Engineer: An arginine closes the target's chain, right at the rim of the binding site. The target is a bacterial DUF3471 domain-containing protein, and the binder is a nanobody.

Target: REDWGPLYQKAIGWLNNPVGSLVGKPPPPKPAPAKPLRDYAGVYASDYWGPAVVTEHDGTLHLAMGPKSHTVALTHWDGDTFTFPLTDENAPPGTISKAVFSNDTLNLEYYDTEKLGTFAR

Starting nanobody: QVQLVESGGGLVQAGGSLRLSCAASGFISSIASGHWYRQAPGKEREWVAAIDVKGDKTHYADSVKGRFTISRDNAKNTVYLQMNSLKPEDTAVYYCNVFVLDPSGEVQSYWGQGTQVTVSS

The predicted pose of the binder on its target:
């Protein structure tokens, strides 16, 4: 009986490839600084997705979405751009989304494939 | 630990009004944001309204704009939903969801048990 393990593992890998424009990219060596983190906090809402709640705690921003209200830490990337991992069972493992703040808006890359990923406070 | 007590539901005629309350008690310093969701029989839970206590900014789903008003009383750690011009389509179990800042500095979200709102023709 031949072992299908290696071939099966490769096929599973393709089905579970991480998604996101920053997957596998090193962070900028000299990132532009973020604003004081408390300035990003608030409830940002999308008519389609509902609220995205941003909180600041111990020098770290956290994002919570949807009825499950699971929180994830936002990691600073460059200027007003942060990243977060997707822990949703529907996202391939290793998937990373940008979270881009601009004045009173927040764009979440993972939720933006149909141009619906901009939340406003 | 934090406890949420929802109240104010019941049976009302179309065109009538109800005021829902969601009082938080226990290990709590303040409410950071308050939210209302609802779930009609056979439907998925849907977002209704949000209030960001910082700045008292409010957000509403399109289906309730102009009829519902979310508000809060920080002294009582309570979030309210004033529902006016009620329609049979508003019939649902209403759930409050609050993000709480506790005395240890942690932010966590909590859900109420739900309160039934029934709007008859």
């Amino acid at each position: 009986r031949e072992d299908w393990g290696p071939l099966y593992q490769k096929a599973i890998g393709w089905l579970n490839n991480p998604v996101g424009s920053l997957v596998g990219k090193p962070p900028p060596p000299k990132p532009a600084p973020a604003k004081p983190l408390r300035d990003y906090a608030g409830v940002y809402a999308s008519d389609y997705w509902g609220p995205a709640v941003v909180t600041e705690h111990d020098g770290t921003l956290h994002l919570a979405m949807g009825p499950k209200s699971h929180t994830v830490a936002l990691t600073h990337w460059d200027g007003d751009t942060f990243t977060f991992p997707l822990t949703d069972e529907n996202a391939p493992p290793g998937t990373i989304s940008k979270a881009v703040f601009s004045n009173d808006t927040l764009n979440l890359e993972y939720y933006d494939t149909e141009k619906l990923g901009t939340f406003a406070r | 630990q934090v406890q949420l007590v929802e109240s104010g539901g019941g049976l009302v005629q179309a065109g009538g009004s109800l005021r829902l309350s969601c009082a938080a008690s226990g290990f709590i310093s303040s409410i950071a944001s308050g939210h209302w969701y609802r779930q009609a029989p056979g439907k998925e839970r849907e977002w209704v309204a949000a209030i960001d206590v910082k700045g008292d900014k409010t957000h509403y789903a399109d289906s309730v704009k102009g009829r519902f008003t979310i508000s809060r009383d920080n002294a009582k750690n309570t979030v309210y939903l004033q529902m006016n011009s009620l329609k049979p389509e508003d019939t649902a179990v209403y759930y409050c969801n609050v993000f709480v800042l506790d005395p240890s500095g942690e932010v966590q979200s909590y859900w109420g048990q739900g309160t039934q709102v029934t709007v008859s023709s």

How do they meet?

Analyst: Every structure and binding outcome here is a computed prediction, with nothing measured. Numbering runs sequentially along each chain, without an antibody scheme. The nanobody's CDR2 lies by that arginine, Arg121, and the strand carrying Val43. CDR3 covers the target's Val53, Thr55, His57 and Ala64, while framework aromatics rest on its Pro51 and Pro67.

Engineer: The first step puts alanine in place of Ser33 in CDR1 and aspartate in place of Ser109 in CDR3. Should I expect binding to change?

Analyst: Yes, much for the worse, by prediction. Ser33 grazes the target's Val43 and Val53, and Ser109 grazes its Ser69. The variant has no reliable placement, and such light contacts don't explain so large a loss.

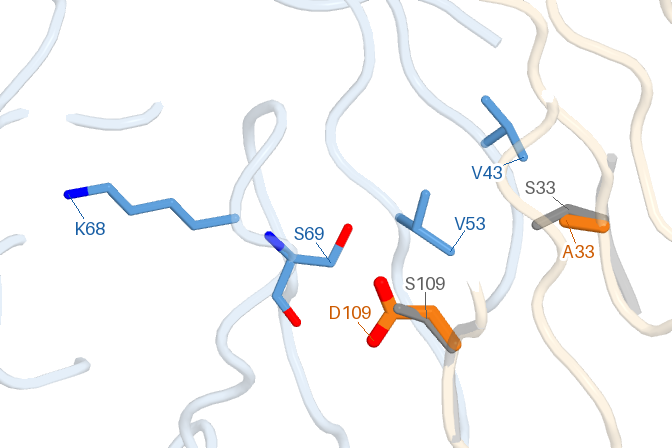
Alanine for Ser33 and aspartate for Ser109, overlaid on the earlier pose near the target's Val43, Val53 and Ser69, with old side chains gray, new ones orange and target residues blue. These views use one predicted model apiece and draw its polar contacts as dashes; the text counts only contacts that most of the models share.

Engineer: What would you expect from lysine in place of His35 in CDR1, with valine in place of Phe99 in CDR3?

Analyst: Expect much weaker binding. His35 rests on the target's Val43 and Pro51, and Phe99 on its Val53 and Ala64. Trading rings for a charged chain and a small branch may cover this nonpolar patch poorly, but no convincing pose emerges.

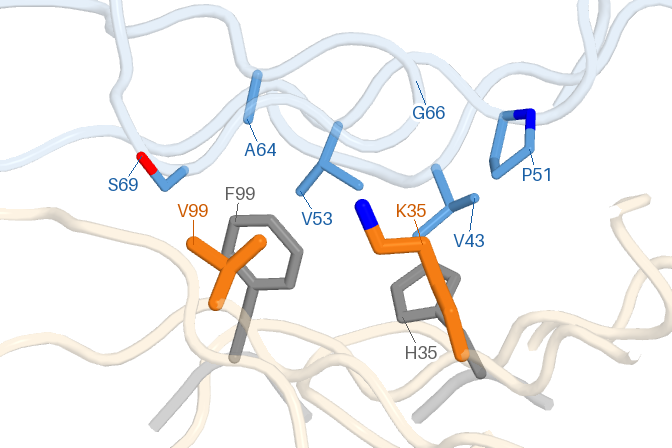
Lysine for His35 and valine for Phe99, with the target's Val43, Pro51, Val53 and Ala64.

Engineer: Is it predicted to be a worse binder with tryptophan in place of His35 and, in CDR2, tyrosine in place of Asp52?

Analyst: Yes, far worse in the prediction. Asp52 sits against the target's Gly42 and Val43 and hydrogen-bonds to the Val43 backbone. With His35 also touching Val43, two larger rings could crowd that spot, though the variant's position is too uncertain to tell.

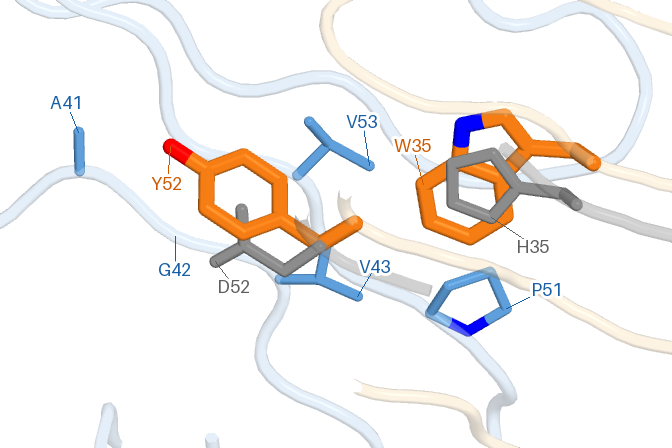
Tryptophan for His35 and tyrosine for Asp52, with the target's Gly42, Val43 and Pro51.

Engineer: With alanine in place of Lys57 in CDR2, plus histidine in place of Phe99, would predicted binding be weaker or stronger?

Analyst: It is predicted to be much weaker, with no dependable pose. Alanine lacks the long chain that Lys57 lays against the target's Arg121, and histidine brings a polar ring to the nonpolar Val53 and Ala64. Either could be responsible.

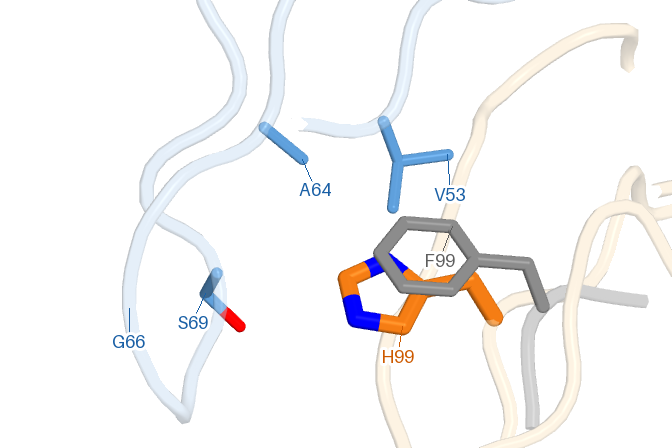
Histidine for Phe99, with the target's Val53 and Ala64.

Engineer: Would one anticipate poorer binding with phenylalanine in place of Asp52 and leucine in place of Asn97, at the base of CDR3?

Analyst: Yes, far poorer binding is anticipated, and the binder finds no settled position. Asn97 only brushes the target's Ser69. I suspect Asp52 more, since a phenylalanine side chain cannot hydrogen-bond to the Val43 backbone, but the pair doesn't isolate it.

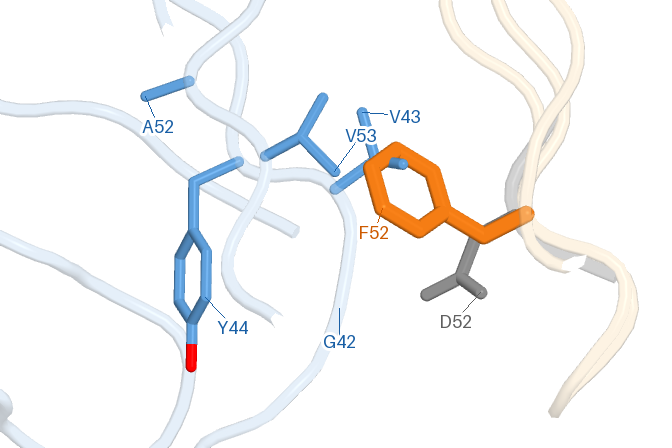
Phenylalanine for Asp52, overlaid on the earlier pose by the target's Gly42 and Val43.

Engineer: Would lysine in place of Gly55 in CDR2 and tyrosine in place of Leu101 in CDR3 be worth keeping?

Analyst: Yes, predicted binding improves greatly, and this becomes the baseline. Gly55 has no lasting contact, whereas Lys55 hydrogen-bonds to the backbone of the target's Ala41 and lies along Arg121. These contacts seem to outweigh the nearby like charge and a lost hydrogen bond from the binder's Glu106 to the target's His57. Neither leucine nor tyrosine at 101 touches the target steadily, so Lys55 is the more evident explanation, though tyrosine could help indirectly.

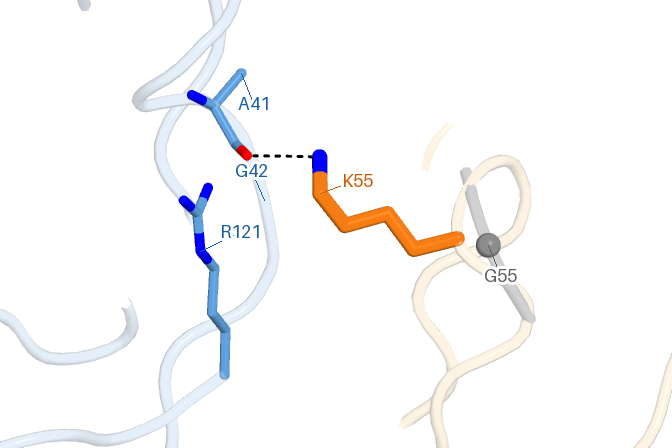
Lysine for Gly55, with the target's Ala41, Gly42 and Arg121.

Engineer: Should I expect glutamate in place of Lys54 in CDR2 and aspartate in place of Val100 in CDR3 to leave binding intact, or change it?

Analyst: Change it for the better, as modelled, so both join the baseline. Lys54 has no steady contact by now, while Glu54 skims the target's Arg38, where a negative charge plausibly suits better. Position 100 stays clear of the target either way. The framework's Trp47 also gains contact with the target's Ala45, but these small shifts only partly explain the gain.

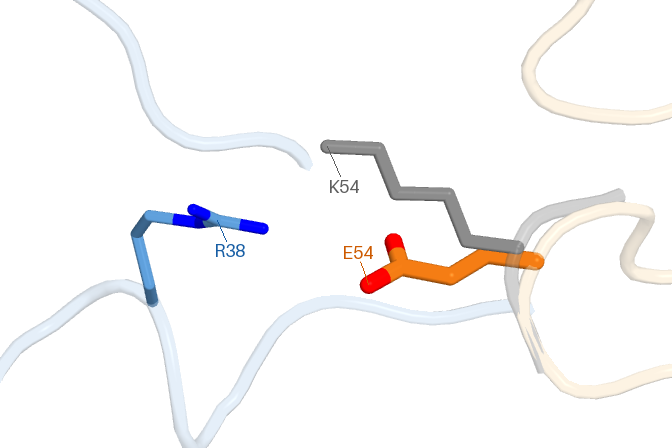
Glutamate for Lys54, with the target's Arg38.

Engineer: What would you expect from arginine in place of Lys57 and leucine in place of Phe99?

Analyst: Expect much weaker binding than the baseline. Lys57 both lies against the target's Arg121 and hydrogen-bonds to its backbone, whereas Arg57 holds no steady contact. Leu99 keeps the target's Val53 but no longer reaches Ala64. Both positions give something up, so the blame can't be divided yet.

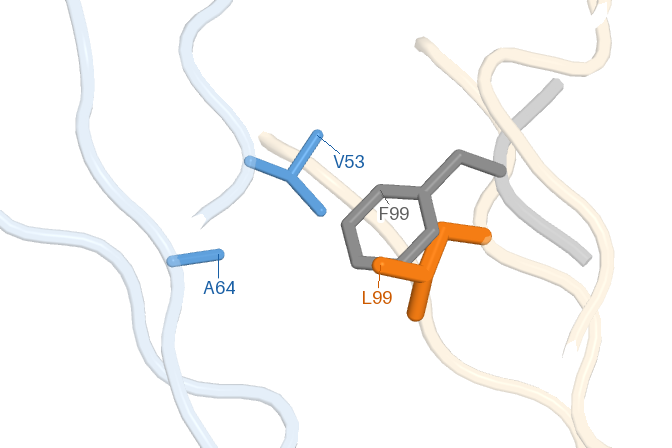
Leucine for Phe99, with the target's Val53 and Ala64.

Engineer: Is it modelled as a worse binder than the baseline with valine in place of Ala32 in CDR1 and phenylalanine in place of Val107 in CDR3?

Analyst: Yes, it is predicted to bind worse. Val107 touches only the target's Thr55, while Phe107 spreads onto Val53, Ala64 and Thr71 too. Val32 grazes Val53 and Thr55, which Ala32 doesn't, and the binder's Tyr101 meets the target's His57. But its His35 leaves Val43 and its Glu106 leaves His57, so the added bulk may shift the binder off existing contacts.

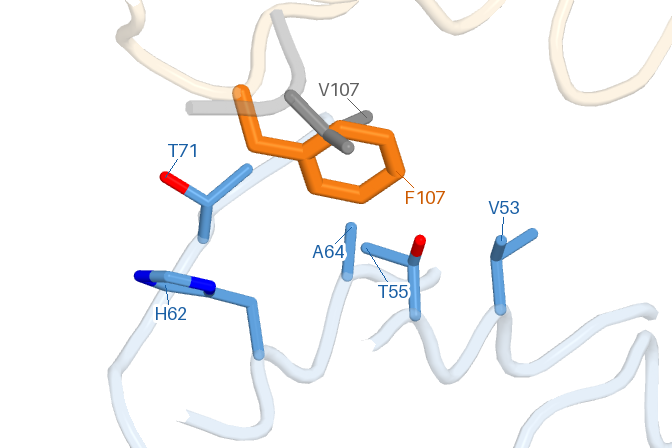
Phenylalanine for Val107, with the old binder overlaid on the new pose, by the target's Val53, Thr55, Ala64 and Thr71.

Engineer: Would arginine in place of Lys57, with phenylalanine in place of Val107, give weaker or stronger predicted binding?

Analyst: Far weaker, by prediction. Here Arg57 forms a salt bridge with the target's Asp104 and lies against the like-charged Arg121, but it lacks lysine's backbone hydrogen bond. Phe107 covers the target's Val53 and Thr55, and the binder's Glu106 again loses His57. A new salt bridge apparently doesn't make up for the rest.

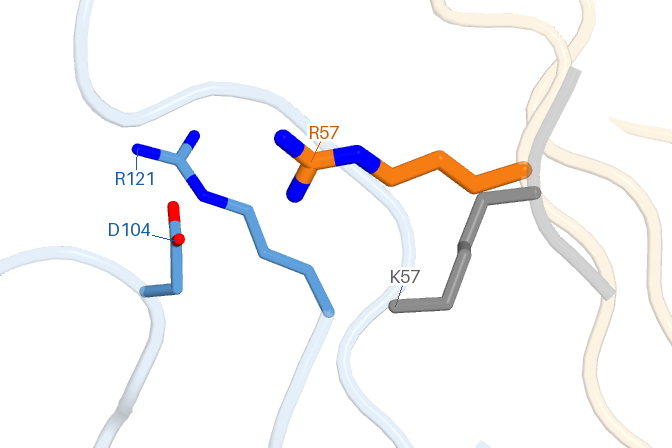
Arginine for Lys57, with the target's Asp104 and Arg121.

Engineer: Would one anticipate poorer binding with histidine in place of both Asp52 and Lys55?

Analyst: Yes, a large drop is anticipated, with no credible pose. These residues hydrogen-bond to the target's backbone at Val43 and Ala41 respectively. Histidine can form hydrogen bonds, but its ring probably matches neither aspartate's compactness nor lysine's reach.

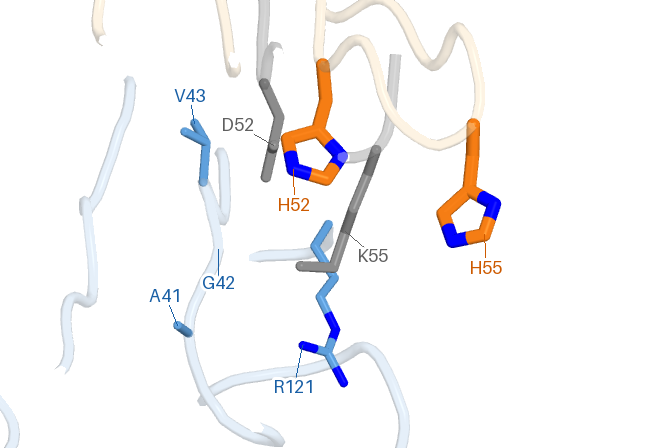
Histidines for Asp52 and Lys55, with the target's Ala41, Val43 and Arg121.

Engineer: Would leucine in place of Phe99 and phenylalanine in place of Val107 be worth keeping?

Analyst: No, computed binding declines sharply. Phe107 adds the target's Ala64 and Thr71 to Thr55, while Leu99 retains only Val53. The binder's His35 loses Val43 and its Glu106 loses His57. A ring at 107 doesn't appear to stand in for one at 99, even though it reaches the same Ala64.

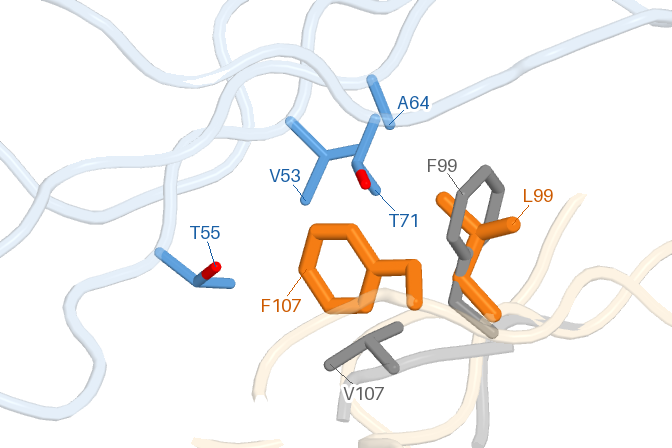
Leucine for Phe99 and phenylalanine for Val107, with the old binder overlaid on the new pose, by the target's Val53, Thr55, Ala64 and Thr71.

Engineer: Should I expect leucine in place of Asp52 and threonine in place of the binder's Ser104, in CDR3, to change binding?

Analyst: Yes, the prediction is far worse, without a trustworthy pose. Ser104 only just reaches the target's His57. Leucine is close to aspartate in shape but has no polar group for the Val43 backbone, which suggests that position 52 needs its chemistry as well as its size.

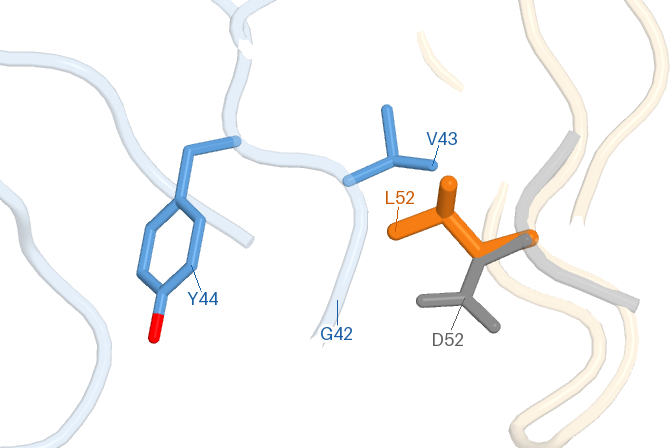
Leucine for Asp52, overlaid on the earlier pose by the target's Gly42, Val43 and Tyr44.

Engineer: What would you expect from valine in place of Ala32 with leucine in place of Phe99?

Analyst: Expect roughly unchanged binding, so the baseline stands. Leu99 again keeps the target's Val53 and loses Ala64, and the His35 contact with Val43 and the Glu106 contact with His57 both go. In return, Val32 settles on the target's Thr55, and the binder's Ser104 makes a backbone hydrogen bond with His57. Leucine is tolerable in this company, so its earlier partners, Arg57 and Phe107, may account for much of those losses.

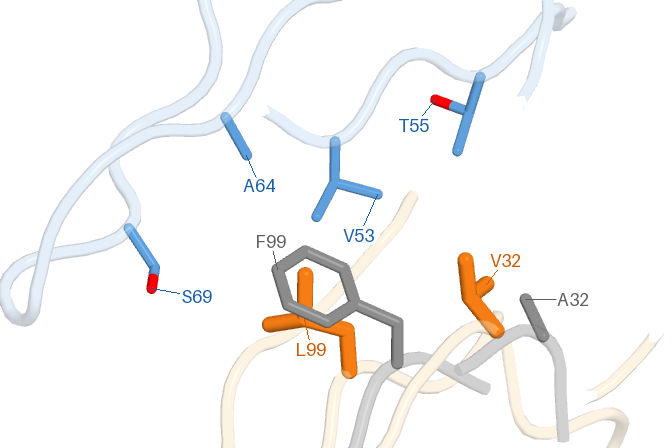
Valine for Ala32 and leucine for Phe99, with the target's Val53, Thr55 and Ala64.

Engineer: Is it expected to be a worse binder with serine in place of Pro103 in CDR3 and phenylalanine in place of Val107?

Analyst: Yes, much worse, as modelled. Position 103 has no steady contact either way, though losing proline could loosen the loop. Phe107 touches only the target's Thr55, as valine does. The binder's Tyr101 gains His57, but His35 again loses Val43 and Glu106 loses His57.

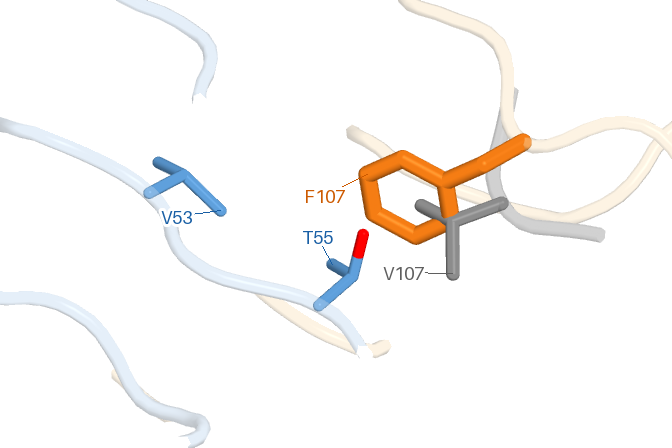
Phenylalanine for Val107, with the target's Val53 and Thr55.

Engineer: With asparagine in place of Glu106 and leucine in place of Val107, would computed binding be weaker or stronger?

Analyst: It is predicted to be weaker. The shorter Asn106 gives up Glu106's contact with the target's His57, and Leu107 trades Thr55 for Thr71. The binder's Tyr101 reaches His57, while His35 leaves Val43. Even a modest enlargement at 107 may unsettle the fit, though asparagine could share the blame.

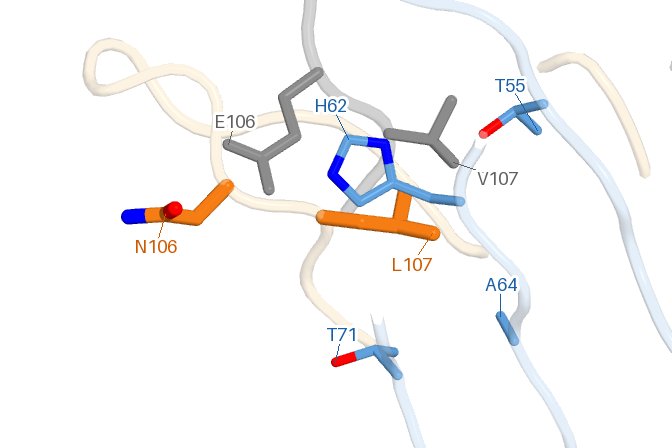
Asparagine for Glu106 and leucine for Val107, with the old binder overlaid on the new pose, by the target's Thr55 and Thr71.

Engineer: Which design comes out best overall?

Analyst: The baseline carrying Glu54, Lys55, Asp100 and Tyr101. It is predicted to bind far better than the start, with moderate confidence in its interface.

Final nanobody: QVQLVESGGGLVQAGGSLRLSCAASGFISSIASGHWYRQAPGKEREWVAAIDVEKDKTHYADSVKGRFTISRDNAKNTVYLQMNSLKPEDTAVYYCNVFDYDPSGEVQSYWGQGTQVTVSS

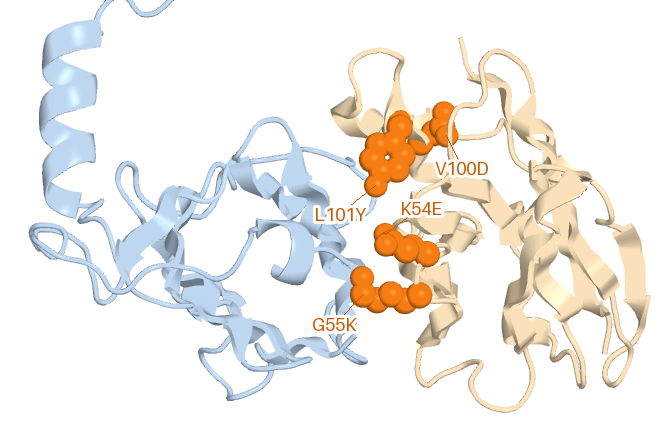
The final complex, with the target pale blue, the binder pale orange and side chains that differ from the start as orange spheres.

Engineer: So what does this target want from a binder?

Analyst: The predictions favor polar CDR2 side chains that reach the target's backbone: compact Asp52 and His59 at Val43, long Lys55 at Ala41, and Lys57 at Arg121. An acidic residue at 54 may suit the target's Arg38.

They also favor close-fitting cover for the nonpolar face: His35 on the target's Val43 and Pro51, Phe99 on Val53 and Ala64, and small Val107 on Thr55, with Glu106 against His57. In the framework, Trp47 rests on the target's Pro51, Tyr37 and Trp111 on Pro67, and Lys65 pairs with Asp47.

Substitutions always come in pairs here, so single causes remain inferences. Still, the predictions argue against rings or leucine at 52, arginine or alanine at 57, larger residues at 107, and lysine or tryptophan at 35. At 99 they disfavor valine and histidine, and tolerate leucine only alongside Val32.